# Substitutions in a minibinder against CMP/dCMP deaminase zinc-binding protein

The target is the CMP/dCMP deaminase zinc-binding protein.

Target sequence: MRPSWDEYFMMVVDVVKTRSTCLRRQVGAVIVKDKHIISTGYNGAPTGLKHCEEVGCMRENLNIPSGERHELCRGTHAEQNAIIQAALNGVSTKDATIYVSASPCSMCAKMIINAGIKRVVYEGDYPDKLSFEYFKEATIEVVKIDR

Starting binder sequence: GLENYDEEFFQEFEDHAMDIVLGSLAQEYDFLLPPRGPTREDRRRGRRAKVRSLSPALQREARALMRSLLRMMMDRLRAVN

Computed backbone of the complex, before any changes:
């Protein structure tokens, strides 16, 4: 069976996330408009900083539970990197769909809303109820892919 | 298998693969993506020109990433069947 477009772009995300340098969790994101890939992103240290593979993960070294103290992570989230890549290249994300291999955290949800993105397709094991509340209030379509 | 996919799908797939390659490299290396053109052909031309502008080392890396990406994607497309 041919995958749906949402299933297809999530496979694209699976490939993108293999470039992640995060020692704890690999996440990818792809922003699409009219079936064209506008930008991609994976979680990792900002360009020019050493990656966690080189210097180690502070959150892991301090035994910080998953989902906590994100400010200690030198890596930028996949969603953030995808939005920033589009901005850096002067390409609007308005009315686009973002595909991401994890449930967006509340910080990324606010960025997605302000980027003008209207549809979020995700796969993941971290439910964040506040993010869904934000998306609902902003009239963002949210789709979970179960593969 | 792959027999359920027509030529138009493979054309879109190749366009997406190149976007992924350049997008991934742009996050790792400090360069801009090619300008977006209004037509599919303009965008393809832009991607080709961008690849040719990269250093020989980056061009080799782009080709290797493309091969790896196509293999991974084809394996995933087969697995859906």
């Amino acid at each position: 069976m041919r995958p749906s477009w949402d299933e297809y772009f999530m496979m694209v995300v699976d490939v993108v996330k293999t470039r992640s340098t995060c020692l704890r969790r690999q996440v990818g994101a792809v922003i699409v408009k009219d079936k064209h890939i506008i930008s991609t992103g994976y979680n990792g240290a900002p360009t020019g900083l050493k990656h966690c593979e080189e210097v180690g993960c502070m959150r892991e070294n301090l035994n910080i539970p998953s989902g906590e103290r994100h400010e200690l992570c030198r890596g930028t989230h996949a969603e953030q990197n995808a939005i920033i890549q589009a901005a850096l290249n002067g390409v609007s994300t308005k009315d686009a769909t973002i595909y991401v291999s994890a449930s967006p955290c509340s910080m990324c949800a606010k960025m997605i809303i302000n980027a003008g993105i209207k549809r979020v397709v995700y796969e993941g094991d971290y439910p964040d109820k506040l993010s869904f509340e934000y998306f609902k209030e902003a009239t963002i379509e949210v789709v979970k892919i179960d593969r | 298998g792959l027999e359920n996919y027509d030529e138009e799908f493979f054309q879109e797939f190749e366009d997406h693969a190149m976007d992924i390659v350049l997008g991934s490299l742009a996050q790792e290396y400090d360069f801009l993506l090619p300008p977006r053109g209004p037509t599919r052909e303009d965008r393809r031309r832009g991607r080709r020109a961008k690849v040719r502008s990269l250093s020989p080392a980056l061009q080799r890396e782009a080709r290797a990433l493309m091969r790896s990406l196509l293999r991974m994607m084809m394996d995933r497309l087969r697995a859906v069947n």

All structures and all effects of substitutions are inferred from computational predictions, not measured.

## Helix 1 and the following loop

Step 1 makes Q27Y in the starting binder, the first parent sequence. Binder Q27 lies against target Y42 and N81 and hydrogen-bonds to the Y42 backbone, while its own backbone bonds to T47. In silico, the variant's affinity declines relative to the parent sequence, so Q27 stays. The variant cannot be placed reliably, but tyrosine probably cannot reproduce the amide's hydrogen bond.

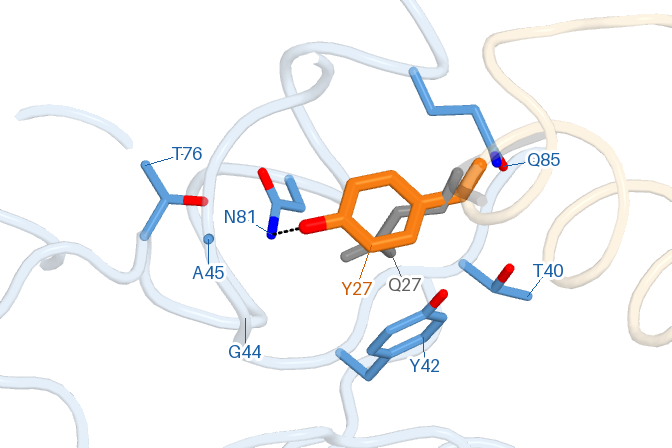
Q27Y near target Y42, N81 and Q85, with the old side chain gray, the new one orange and target residues blue. Here and below, any dashes link polar atoms that lie close in one sampled model; the text goes by what most predictions agree on, which may be fewer bonds.

Step 2 applies I20M to a binder residue resting on target V12 and V16. The predicted bond with the target is weaker than in the parent sequence, and I20 is kept. The variant's placement is uncertain, though compact, branched isoleucine may suit these valines better than flexible methionine.

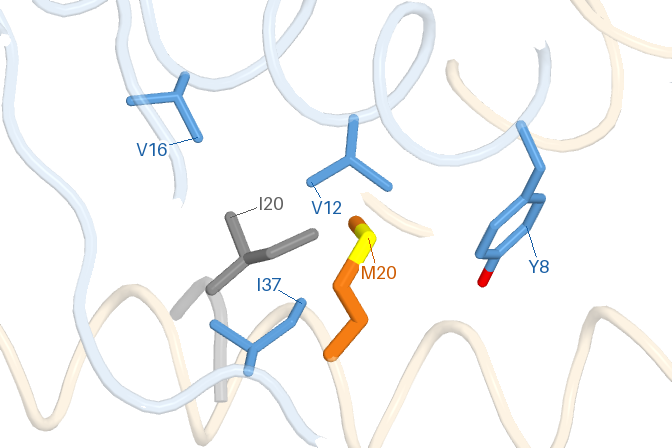
I20M laid onto the earlier pose, with target Y8, V12, V16 and I37.

Step 3 introduces R36Q in a binder loop, where the arginine only grazes target I38 and V91. Bearing this substitution, the binder is predicted to bind far more strongly and becomes the parent sequence. Q36 settles against target V91, and binder S24 gains contact with target R19. A shorter, neutral side chain may be easier to seat beside nonpolar residues, although these modest changes hardly explain so large a gain.

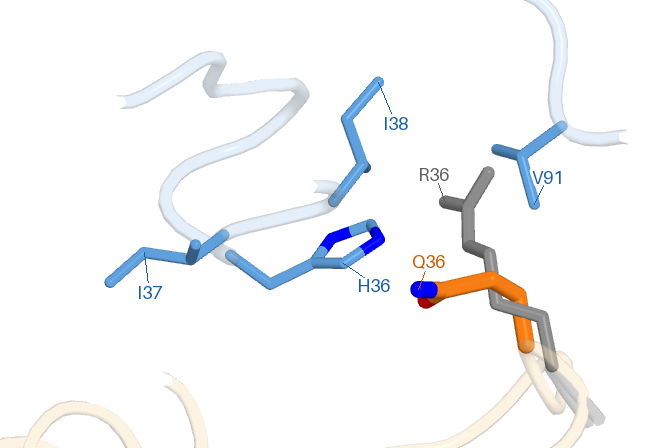
R36Q with target H36, I37, I38 and V91.

## Helix 3 opposite the target's N-terminal segment

Step 4 tests R76Y. Binder R76 lies against target M11 and D14 and forms a salt bridge with D14. With R76Y in place, the modelled binder underperforms the parent sequence and is set aside. Y76 touches target P3 and M11, while binder S24 and L32 lose contacts and Y5 and I20 gain some. The ring's packing is probably too limited to repay the lost salt bridge.

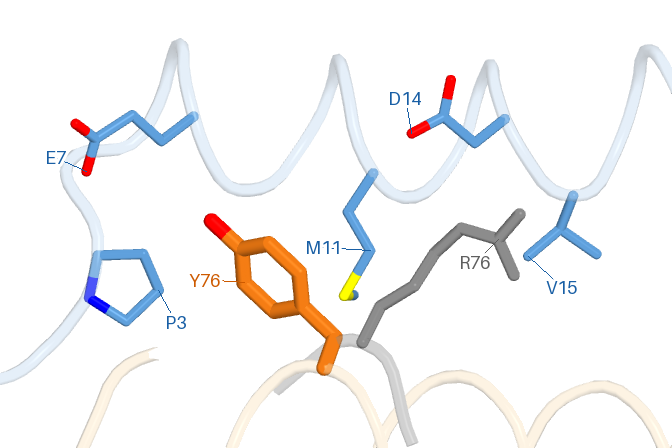
R76Y with target P3, M11 and D14.

Step 5 tests R76W, replacing the same arginine at target M11 and D14. Computed affinity improves greatly over the parent sequence, and W76 is carried forward. The tryptophan spans target P3, E7, Y8 and M11, and binder I20 now reaches target V15. The broad indole seems to cover enough surface to outweigh the salt bridge, which tyrosine's single ring does not.

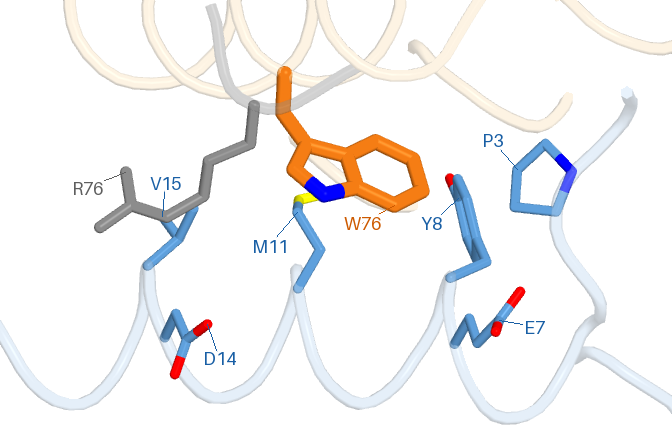
R76W with target P3, E7, Y8, M11 and D14.

Step 6 makes W76F at the tryptophan covering target P3, E7, Y8 and M11. The modelled bond with the target is weaker than in the parent sequence, so W76 remains. F76 retains only target M11, and binder I20 loses target V15. Aromatic character alone appears insufficient, and the extent of the ring system probably matters.

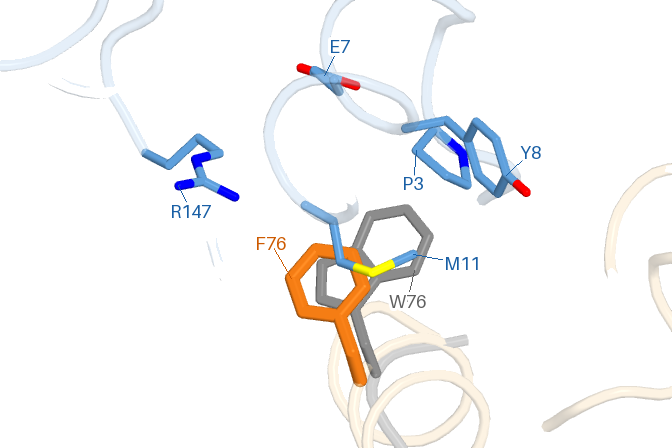
W76F with target P3, E7, Y8 and M11.

## Contacts around target R2, Y8 and M11

Step 7 introduces Y5Q in the binder's N-terminal loop, where the tyrosine leans on target R2. The resulting binder is expected to bind less strongly, and the parent sequence stands. Q5 still meets target R2, but contacts shift elsewhere, with binder I20 leaving target V15 and binder S24 leaving target R19. A flat ring may support the arginine better than an amide does.

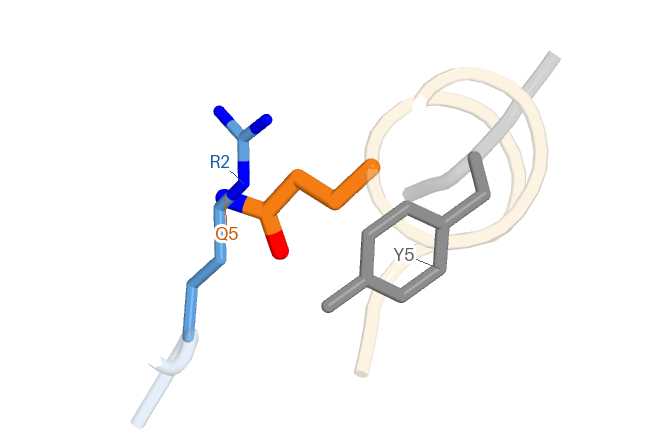
Y5Q beside target R2, with the old binder laid onto the new pose.

Step 8 applies F9V to a helix 1 residue in contact with target W5 and Y8. With F9V in place, the binder falls far short of the parent sequence in the prediction, and F9 is retained. V9 touches the same partners, while binder E8 gains target W5 and binder I20 loses target V15. Valine presumably buries much less of the two aromatic side chains.

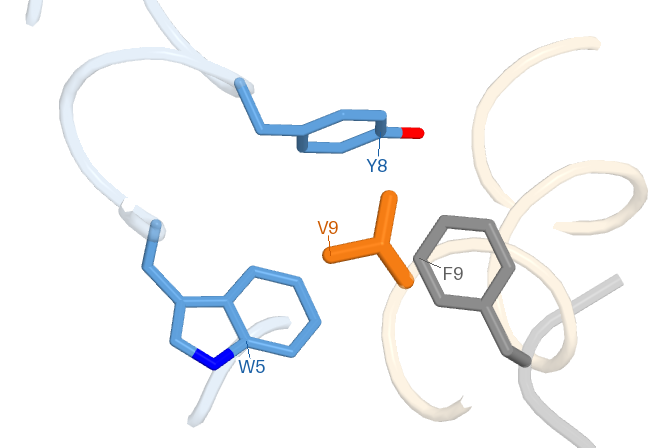
F9V beside target W5 and Y8, with the old binder laid onto the new pose.

Step 9 makes W76T, again replacing the indole that lies across target P3, E7, Y8 and M11. In silico, affinity drops sharply relative to the parent sequence, which is kept. T76 reaches only target M11, and binder I20, S24 and M73 also lose contacts. A small polar residue probably leaves this patch largely uncovered, consistent with a heavier penalty than for phenylalanine.

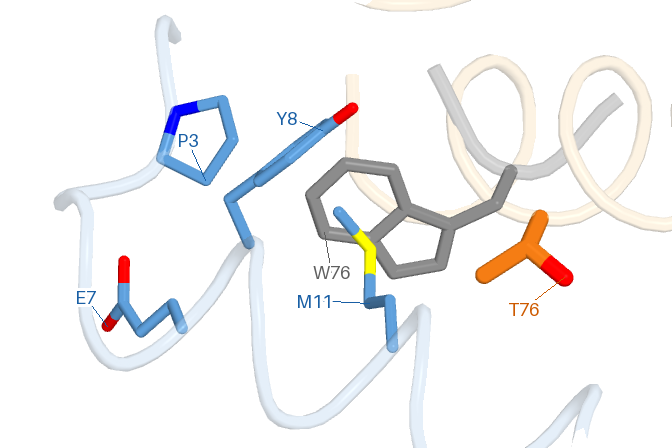
W76T with target P3, E7, Y8 and M11.

Step 10 tests F13M, where the binder's phenylalanine sits against target Y8. The predicted bond is about as strong as in the parent sequence, and the substitution is not adopted. M13 makes only marginal contact with target Y8, suggesting that close aromatic packing matters little at this position.

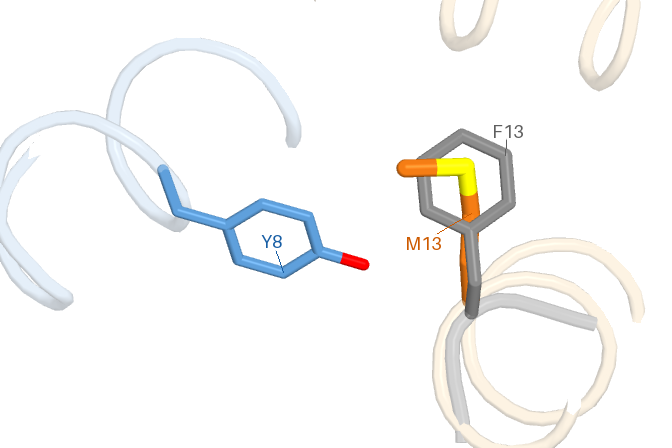
F13M beside target Y8.

## Target R19 and the binder's C terminus

Step 11 introduces E28F at a binder glutamate that forms a salt bridge with target R19. Bearing E28F, the binder is predicted to bind far less strongly, so E28 stays. No dependable structure of the complex emerges. Phenylalanine cannot supply a countercharge to the arginine, and its bulk may add to the cost.

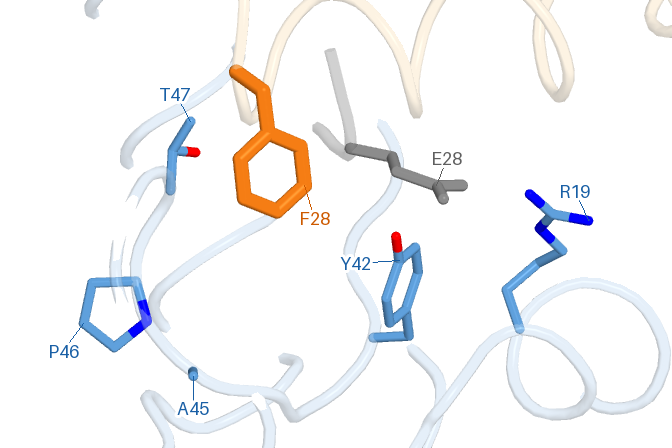
E28F laid onto the earlier pose, with target R19, Y42 and T47.

Step 12 makes V80L at the end of helix 3, where the valine touches target P3. With V80L in place, the modelled binder underperforms the parent sequence and is dropped. L80 still touches target P3, which binder Y5 now meets as well. These contacts do not explain the decline.

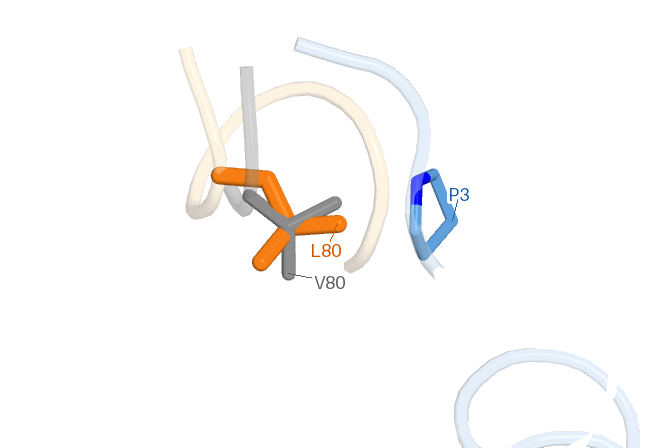
V80L beside target P3.

Step 13 applies N81T to the binder's terminal residue, which only brushes target M1, R2 and P3. Computed affinity is on par with that of the parent sequence, which is unchanged. T81 has just a faint contact with target M1, so this position probably contributes little with either side chain.

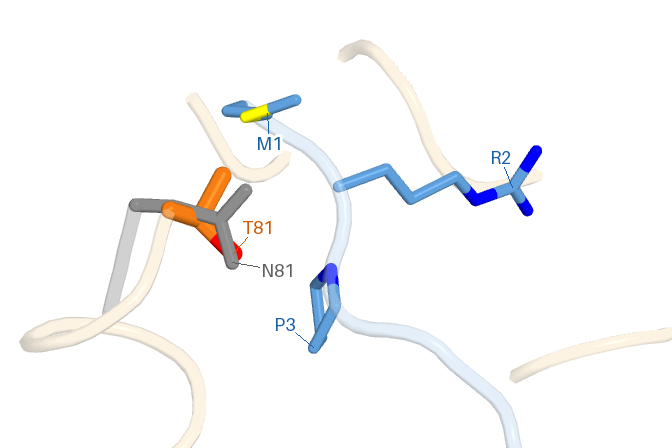
N81T with target M1, R2 and P3.

## Helix 1 and its loop near target T40 and T47

Step 14 makes I20M in the current parent sequence, where the isoleucine contacts target V12, V15 and V16. The modelled bond with the target is weaker, as in step 2, and I20 is kept. M20 meets the same valines, which points to side-chain shape or flexibility as the likely cause.

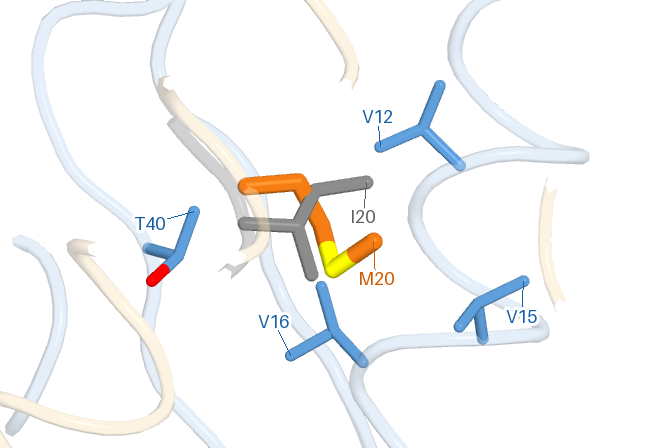
I20M with target V12, V15, V16 and T40.

Step 15 tests G23N. The backbone of binder G23 hydrogen-bonds to target Q85. With asparagine here, the binder is expected to bind less strongly, and the parent sequence stands. N23 contacts target S39 and T40 and bonds to the T40 backbone, but the bond to Q85 is gone. Glycine may permit a close approach that is worth more than the added contacts.

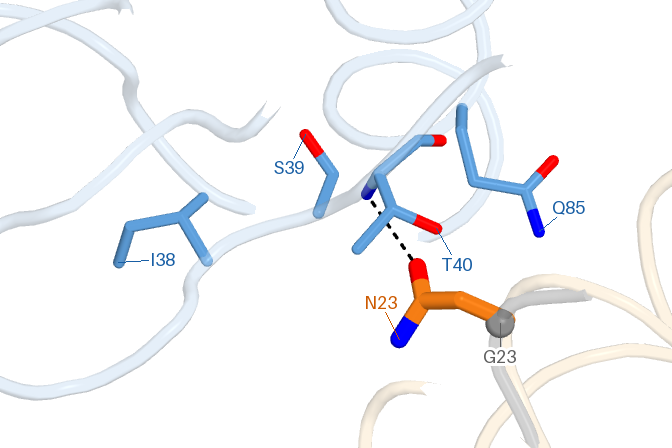
G23N with target I38, S39, T40 and Q85.

Step 16 introduces D30G at a binder loop residue resting on target T47. With D30G in place, the binder outperforms the parent sequence in the prediction and replaces it. G30 scarcely reaches target T47, so added contact does not account for the gain. Glycine may relax the loop or remove a poorly placed charge.

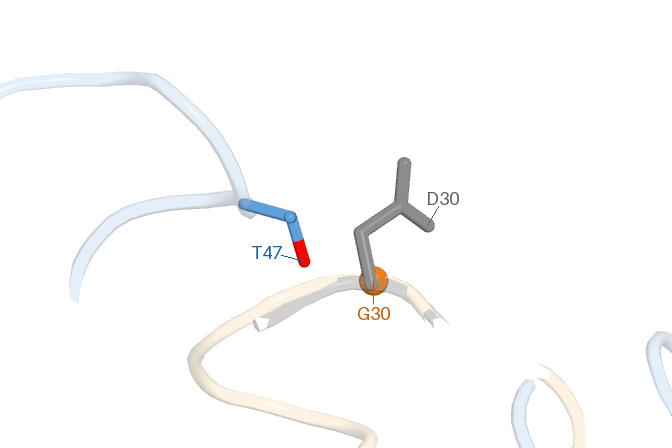
D30G beside target T47.

## Helix 3 at target V15

Step 17 makes L69F, where the binder's leucine lies on target V15. In silico, affinity improves over the parent sequence, and F69 is carried forward. The ring keeps target V15 and adds R19, while binder I20 gains target T40 and binder S24 loses target R19. The larger, flat side chain plausibly covers both the valine and part of the arginine.

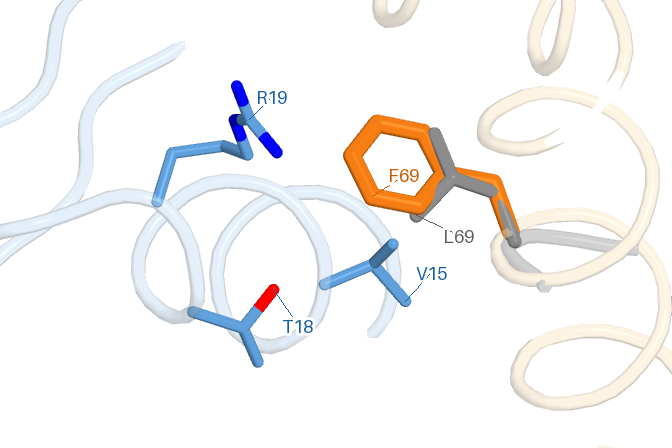
L69F with target V15, T18 and R19.

Step 18 applies M72K to another binder residue touching target V15. The predicted bond is about as strong as in the parent sequence, and M72 is retained. K72 contacts target V15 and T18. Lysine's aliphatic stem probably stands in for methionine, with its charge left toward solvent.

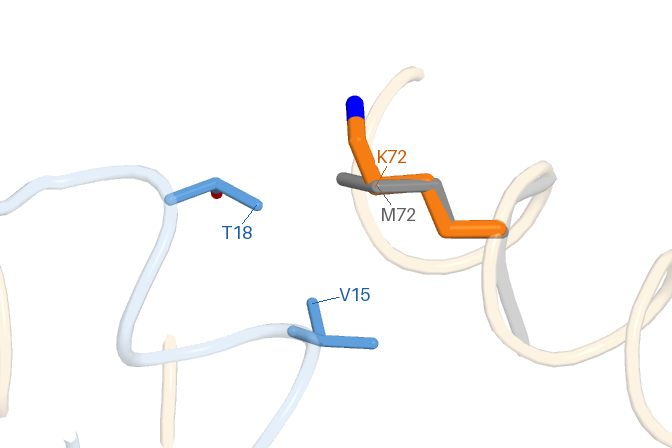
M72K with target V15 and T18.

## The interface as a whole

The best design of the series carries R36Q + R76W + D30G + L69F and is predicted to bind far more strongly than the starting binder.

Final binder sequence: GLENYDEEFFQEFEDHAMDIVLGSLAQEYGFLLPPQGPTREDRRRGRRAKVRSLSPALQREARALMRSFLRMMMDWLRAVN

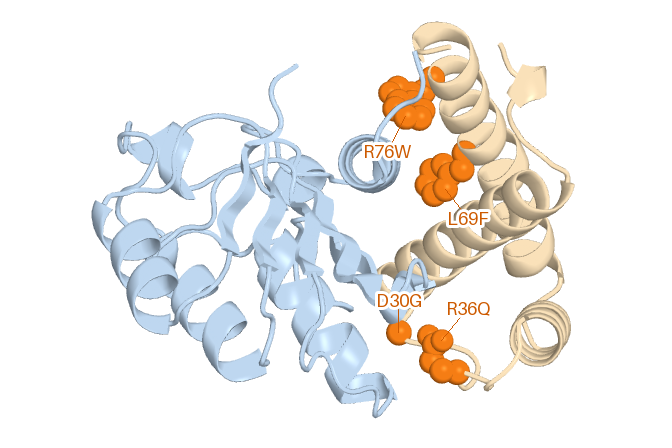
The final complex, with the target pale blue, the binder pale orange and side chains that differ from the start as orange spheres.

The predictions favor broad aromatic side chains against the target's N-terminal segment. Binder W76 covers target P3, E7, Y8 and M11 and is preferred to arginine, tyrosine, phenylalanine and threonine. Binder F9 on target W5 and Y8 is strongly preferred to valine, and binder Y5 on target R2 is preferred to glutamine. Along the target helix bearing V12, V15, V16 and R19, the favored binder residues are isoleucine at 20 and phenylalanine at 69.

Among polar contacts, the predictions favor binder E28 paired with target R19, binder Q27 bonded to the target Y42 backbone, and glycine at 23 beside target Q85. In the loop after helix 1, they favor glycine at 30 and glutamine at 36 over the original charged residues. Binder H16, L33, R43 and E61 also form modelled hydrogen bonds or salt bridges, but no step tests their importance.

The predictions disfavor tyrosine at binder position 27, phenylalanine at 28, asparagine at 23, small side chains at 9 and 76, and the longer methionine at 20 or leucine at 80. Binder positions 13, 72 and 81 each tolerate the one alternative tried, with no clear change in predicted affinity.